# Substitutions at the interface between a nanobody and a peroxiredoxin

The binder, a nanobody, covers a surface formed by helices, a strand and an adjoining loop of a betaproteobacterial peroxiredoxin. Alanines and larger hydrophobic side chains lie there among glutamines and acidic residues. All structures and effects on binding described here are computed predictions, not laboratory measurements.

Target sequence: MTPARGGLALMVWSCGPGDAERAATPFVVAQAAAALDLEVEMLFTARSVHWLLAAQQGTKLGFGSEQLPVRDYLQACADAGVRILACSQALAARGLGRDALASQCAGLGGTVAFVERTQDPRWRALVF

Starting binder: EVQLVESGGGLVQAGGSLRLSCVASGIRKKIYWMAWYRQPPGNERDWVATILPRFPAYADSVKGRFTVSRDNAKNTLYLQMNSLEPEDTATYYCWDRVRGIWGQGTLVTVSS

A model of the two together, with the target as the first chain:
């Protein structure tokens, strides 16, 4: 559908440090949505903001024996046009600001913006 | 609509080399995230290598011997396999992670 794009908003909150195997799924879903020409936003909040930190770019996640650094997941999503957002409150709770974020992160976001997506009939929302 | 077709498999003696190809048809966008897996006879399909935006990644058992690469103009993923061992005997599949599709596979047999 070329004249109007639908959207998919992903909130990622449950995949914190130490759960690297599960953290890959929201990235794969985001990439699939982008391949279907959906507008895609990902909001990482709570402990999941860990995956957006520049210091964590080498940390592995994946499926089975295929374990890849998170930077590759981030880059693949960014290259596909996915907007990757870090919850400002989650960063502040960890004593961090925007300068701690990986370069693939498009910026800061928050829960109000996510809720607005859930109220827009052109968008669907998924929580991970 | 999107299809992946592997080729280049065959019989090779231990220590030899082969280059596998995976041609992606029906794809109008660049190759994003594709991988090679292999299935030894009587065993599960297991990861070999992934082409990545920045650096390729390899299973420990093939590091230094196998090289994954791509030619975006031809929509083709390659696997260069050197110093082949009998344990590398398997059907090799390419995998498009984003679209969730597998190729048909190409058989590699490494004789001792």

Numbering is sequential along each chain and follows no antibody scheme. Each design modifies the baseline, the best binder so far.

1. The first design combines R54S, R97Q and V98E. In CDR3, R97 packs against target V28 and forms a salt bridge with E66, while V98 rests on target Q31 and A32; R54, in CDR2, has no stable partner. Predicted binding shows a loss relative to the baseline. No reliable pose emerges. Removing a positive charge and adding a negative one near E66 may be responsible, although the substitutions are not separated.

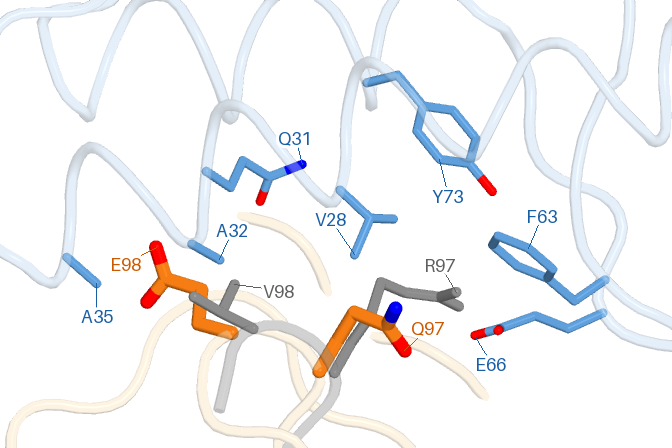
R97Q and V98E overlaid on the earlier pose near target V28, Q31, A32 and E66, with old side chains gray, new ones orange and target residues blue. Each close-up shows one of several predicted models, with close polar atoms joined by dashes; the text follows the consensus of the predictions, so the two can differ.

2. F55L replaces a CDR2 ring that grazes target R71 and D72. With this substitution, binding is expected to stay roughly flat. Leucine makes no lasting contact, suggesting that the ring contributes little.

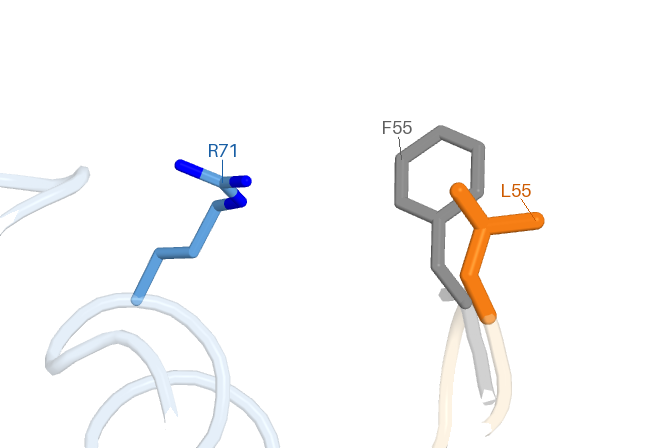
F55L beside target R71.

3. K29R exchanges a CDR1 lysine that pairs with target D37. The modelled association is about as strong as in the baseline. Arginine keeps the charge but loses the salt bridge, only brushing target A34, A35 and A80.

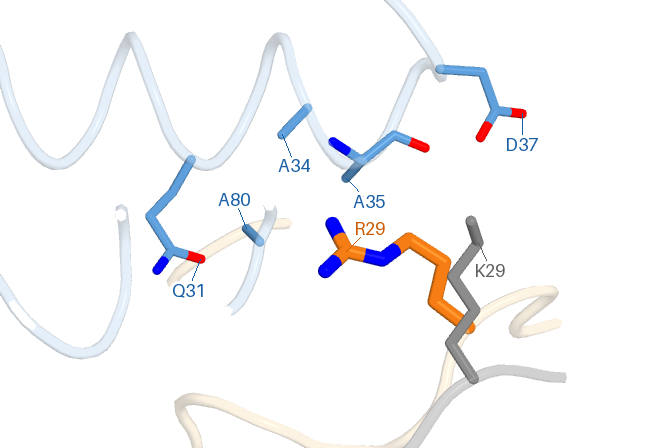
K29R with target A34, A35, D37 and A80.

4. P53N, R54H and R97K alter a CDR2 proline lying against target Q75 and A76, its unengaged neighbour, and the partner of target E66. The predicted result is near parity, so the starting binder remains the baseline. The pose shifts and N53 makes only glancing contact, but K97 retains the salt bridge, suggesting that either cation can serve here.

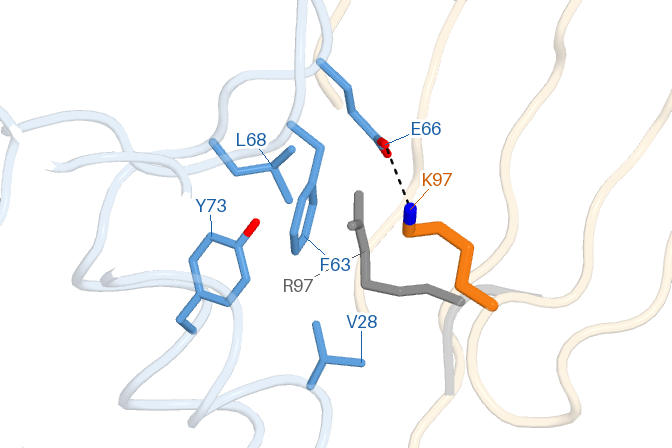
R97K among target V28, F63 and E66.

5. K29R returns with P53G and F55G, affecting the bridge to target D37, the packing against Q75 and A76, and the light contact with R71 and D72. Applied together, they raise predicted binding greatly, and this design becomes the baseline. R29 pairs with D37 despite the nearby positive charge of target R5; binder I31 gains target A35 and A80, and binder W33 gains F27. Since K29R alone is neutral, the glycines may help by letting CDR2 relax, though neither is tested singly.

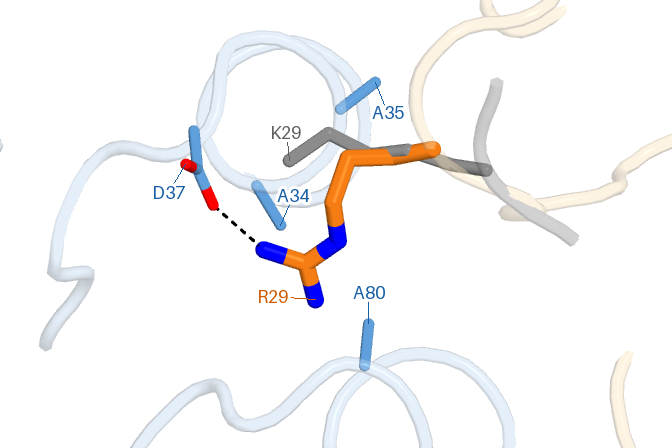
K29R near target A35 and D37, with the old binder overlaid on the new pose.

6. R54Q removes an arginine that now lies against target Q75. The computed association is weaker than in the baseline. Glutamine finds no stable partner, and CDR1 loses its packing against target A35 and A80. Arginine's reach or charge may steady this pose.

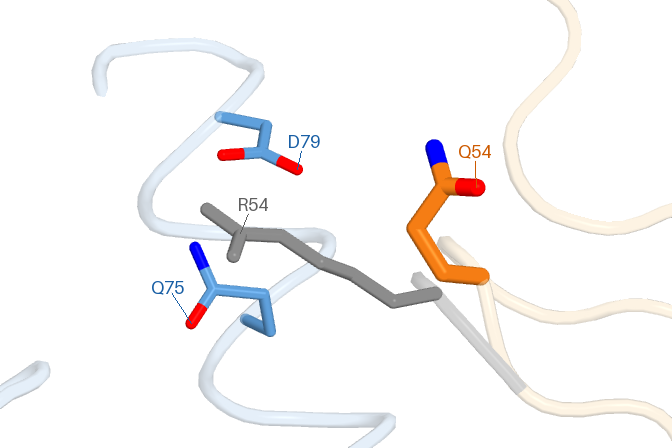
R54Q beside target Q75 and D79.

7. R97I replaces the arginine that touches target V28 and F63 and pairs with E66. The prediction for binding is a large loss. No dependable pose is found. Given the earlier tolerance of lysine, the likely requirement is a long, positively charged side chain, which a branched hydrocarbon cannot mimic.

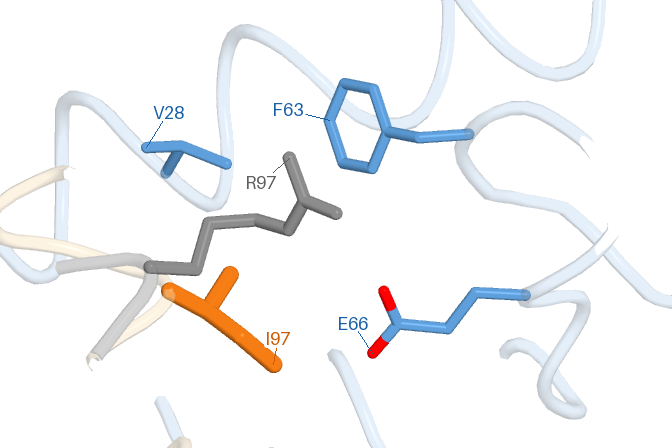
R97I overlaid on the earlier pose, with target V28, F63 and E66.

8. R28Y changes a CDR1 residue with no persistent contact. With tyrosine in place, predicted binding stays about level. The ring packs against target A35 and L36, but binder R29 and I31 lose their packing, so the design appears to trade one set of contacts for another.

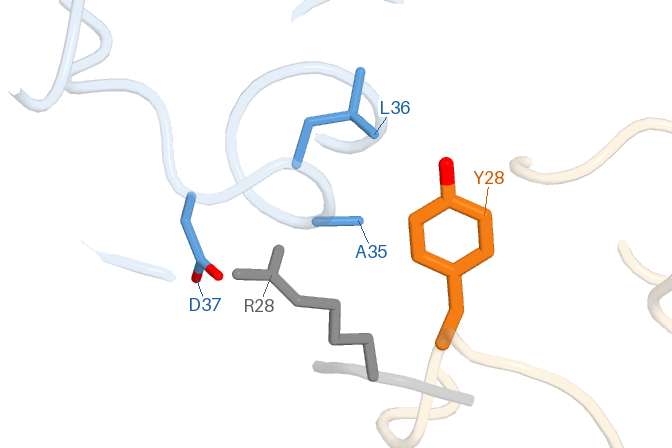
R28Y with target A35, L36 and D37.

9. P56T replaces a CDR2 proline that does not engage the target. The modelled association is stronger, and T56 is carried forward. Threonine only skims target L68 and D72, while CDR1 loses contacts, including the bridge to D37. The contacts do not explain the gain; a freer backbone is one possibility.

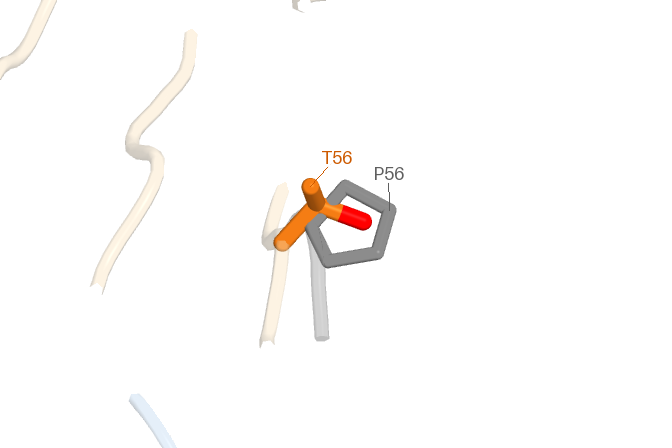
P56T, with no target residue close enough to draw.

10. T56R replaces that threonine at the edge of target L68 and D72. Predicted binding is on a par with the baseline, which keeps T56. Arginine merely grazes D72, so proximity to an acid does not ensure a salt bridge.

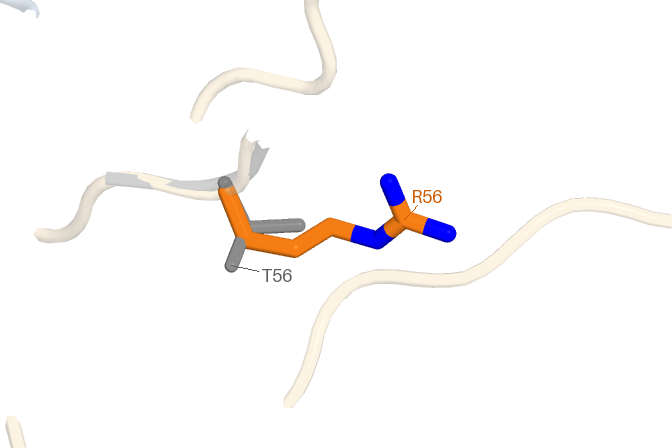
T56R, with no target residue close enough to draw.

11. W33H changes a CDR1 tryptophan set against target F27, V28, F63 and Y73. With this substitution, predicted binding goes up, and H33 joins the baseline. Histidine keeps the Y73 contact and hydrogen bonds to target Q31, while binder I31 gains packing against Q31 and A80. A smaller, polar ring may better suit this boundary between hydrophobic and polar surface.

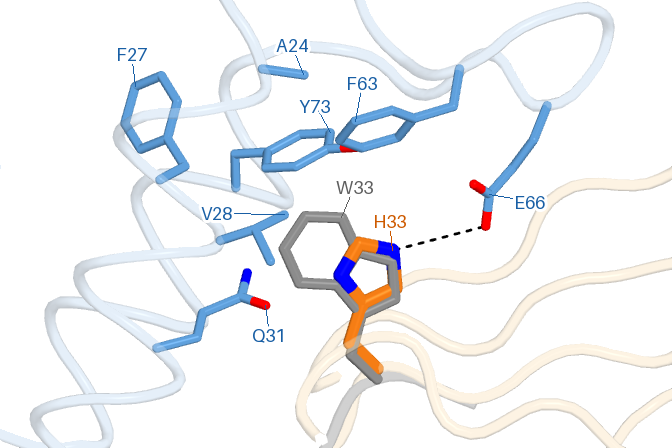
W33H among target F27, V28, Q31, F63 and Y73.

12. T50S, R54P and G55S all fall in CDR2. T50 hydrogen bonds to target E66 and packs against it and L68, R54 now pairs with target D79, and G55 brushes D72. The computed association is weaker than in the baseline. In a shifted pose, S50 keeps E66 but loses L68, and P54 and S55 both engage D72. These and new CDR1 contacts apparently fail to offset the loss of the D79 bridge and the hydrogen bond from binder H33.

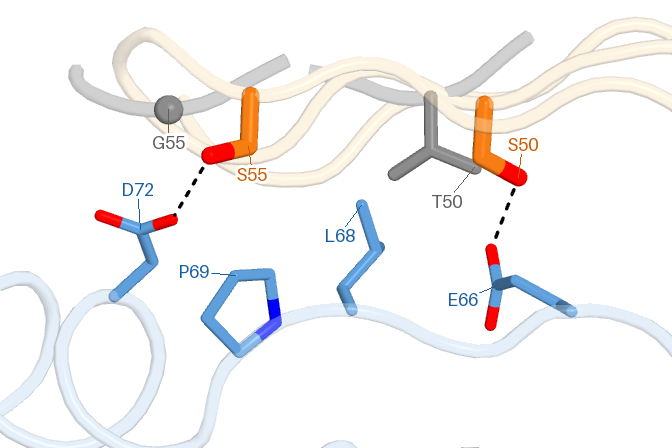
T50S and G55S with target E66, L68, P69 and D72.

13. I31V, T50R and L52F come together. I31 contacts target Q31, A76 and A80; T50 meets target E66 and L68; and L52 sits among target L68, D72, Y73 and A76. The result is a large predicted loss of binding. The binder cannot be placed reliably. Larger residues at 50 and 52 may crowd the interface, but individual contributions are unresolved.

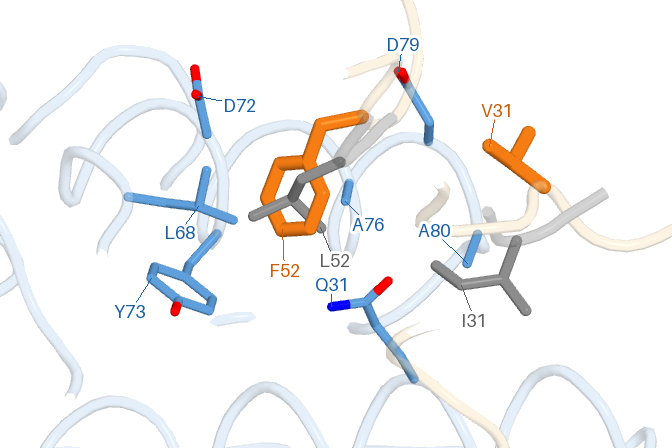
L52F and I31V with target Q31, L68, Y73, A76 and A80.

14. R28I revisits the unengaged CDR1 arginine. With isoleucine there, binding is expected to hold about steady. I28 also lacks a stable partner and, although neighbouring contacts rearrange, the position appears permissive.

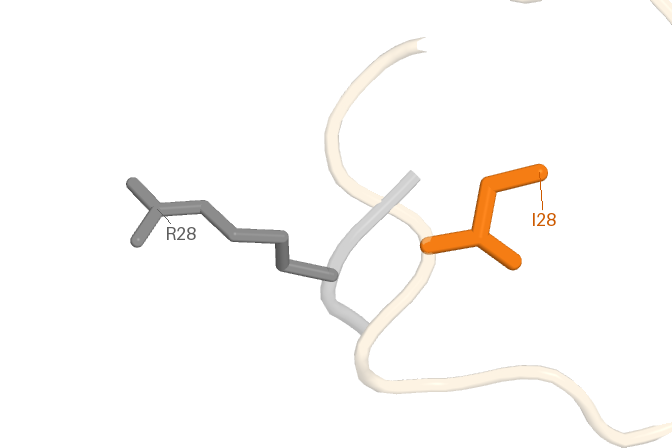
R28I, with no target residue close enough to draw.

15. L52F alone replaces the leucine nestled among target L68, D72, Y73 and A76. The modelled association is far weaker than in the baseline. Phenylalanine keeps these partners and also reaches target Q31, which loses its hydrogen bond to binder H33. The ring probably overfills the site, and may also account for much of the loss in design 13.

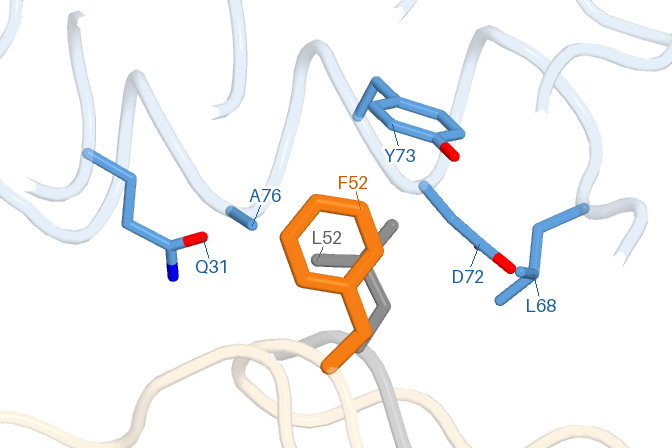
L52F among target Q31, L68, D72, Y73 and A76.

16. H33S removes the ring that bonds to target Q31 and leans on Y73. Predicted binding shows a large loss. Serine preserves the hydrogen bond but not the packing, and binder R97 loses target V28 and F63. Since tryptophan and histidine both fare better, ring packing seems to matter more than this hydrogen bond alone.

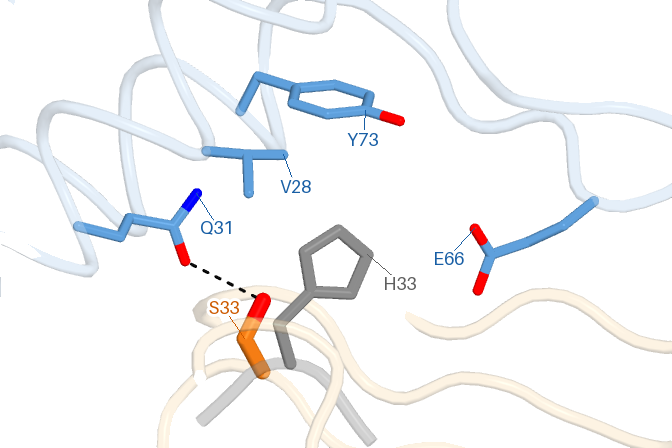
H33S with target V28, Q31, E66 and Y73.

17. I31L alters the branching of the CDR1 residue against target Q31, A76 and A80. With this change, predicted binding stays about flat, and I31 is retained. Leucine disengages and binder H33 loses its hydrogen bond, but binder Y32 meets target Q31 and A35 and binder R28 pairs with D37, plausibly compensating.

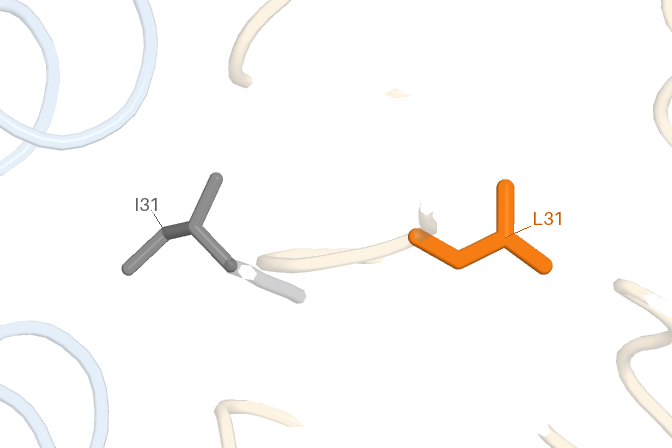
I31L, with the old binder overlaid on the new pose and no target residue close enough to draw.

The best design is that of step 11, carrying K29R, W33H, P53G, F55G and P56T. It is predicted to bind far better than the starting binder, with a confidently modelled interface.

Final binder: EVQLVESGGGLVQAGGSLRLSCVASGIRRKIYHMAWYRQPPGNERDWVATILGRGTAYADSVKGRFTVSRDNAKNTLYLQMNSLEPEDTATYYCWDRVRGIWGQGTLVTVSS

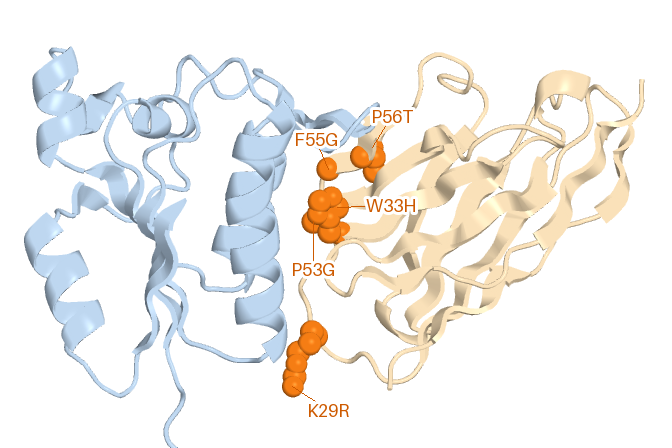
The final complex, with the target pale blue, the binder pale orange and the substituted side chains as orange spheres.

The predictions favor an interface built on binder positions 97, 52 and 33: a long cation at 97 to pair with target E66, leucine at 52 to fit among target L68, D72, Y73 and A76, and a compact polar ring at 33 to meet target Y73 and Q31. Around these, binder W47 and T50 hold target E66, binder A57 covers L68, binder R54 pairs with D79, and binder I31 and V98 rest on the alanine-rich helices. The favored CDR2 has glycines at 53 and 55 and no proline at 56, whereas position 28 tolerates varied side chains. The changes to avoid are a hydrophobic replacement for the cation at 97, aromatic bulk at 52, loss of the ring at 33, and removal of R54 once it engages the target.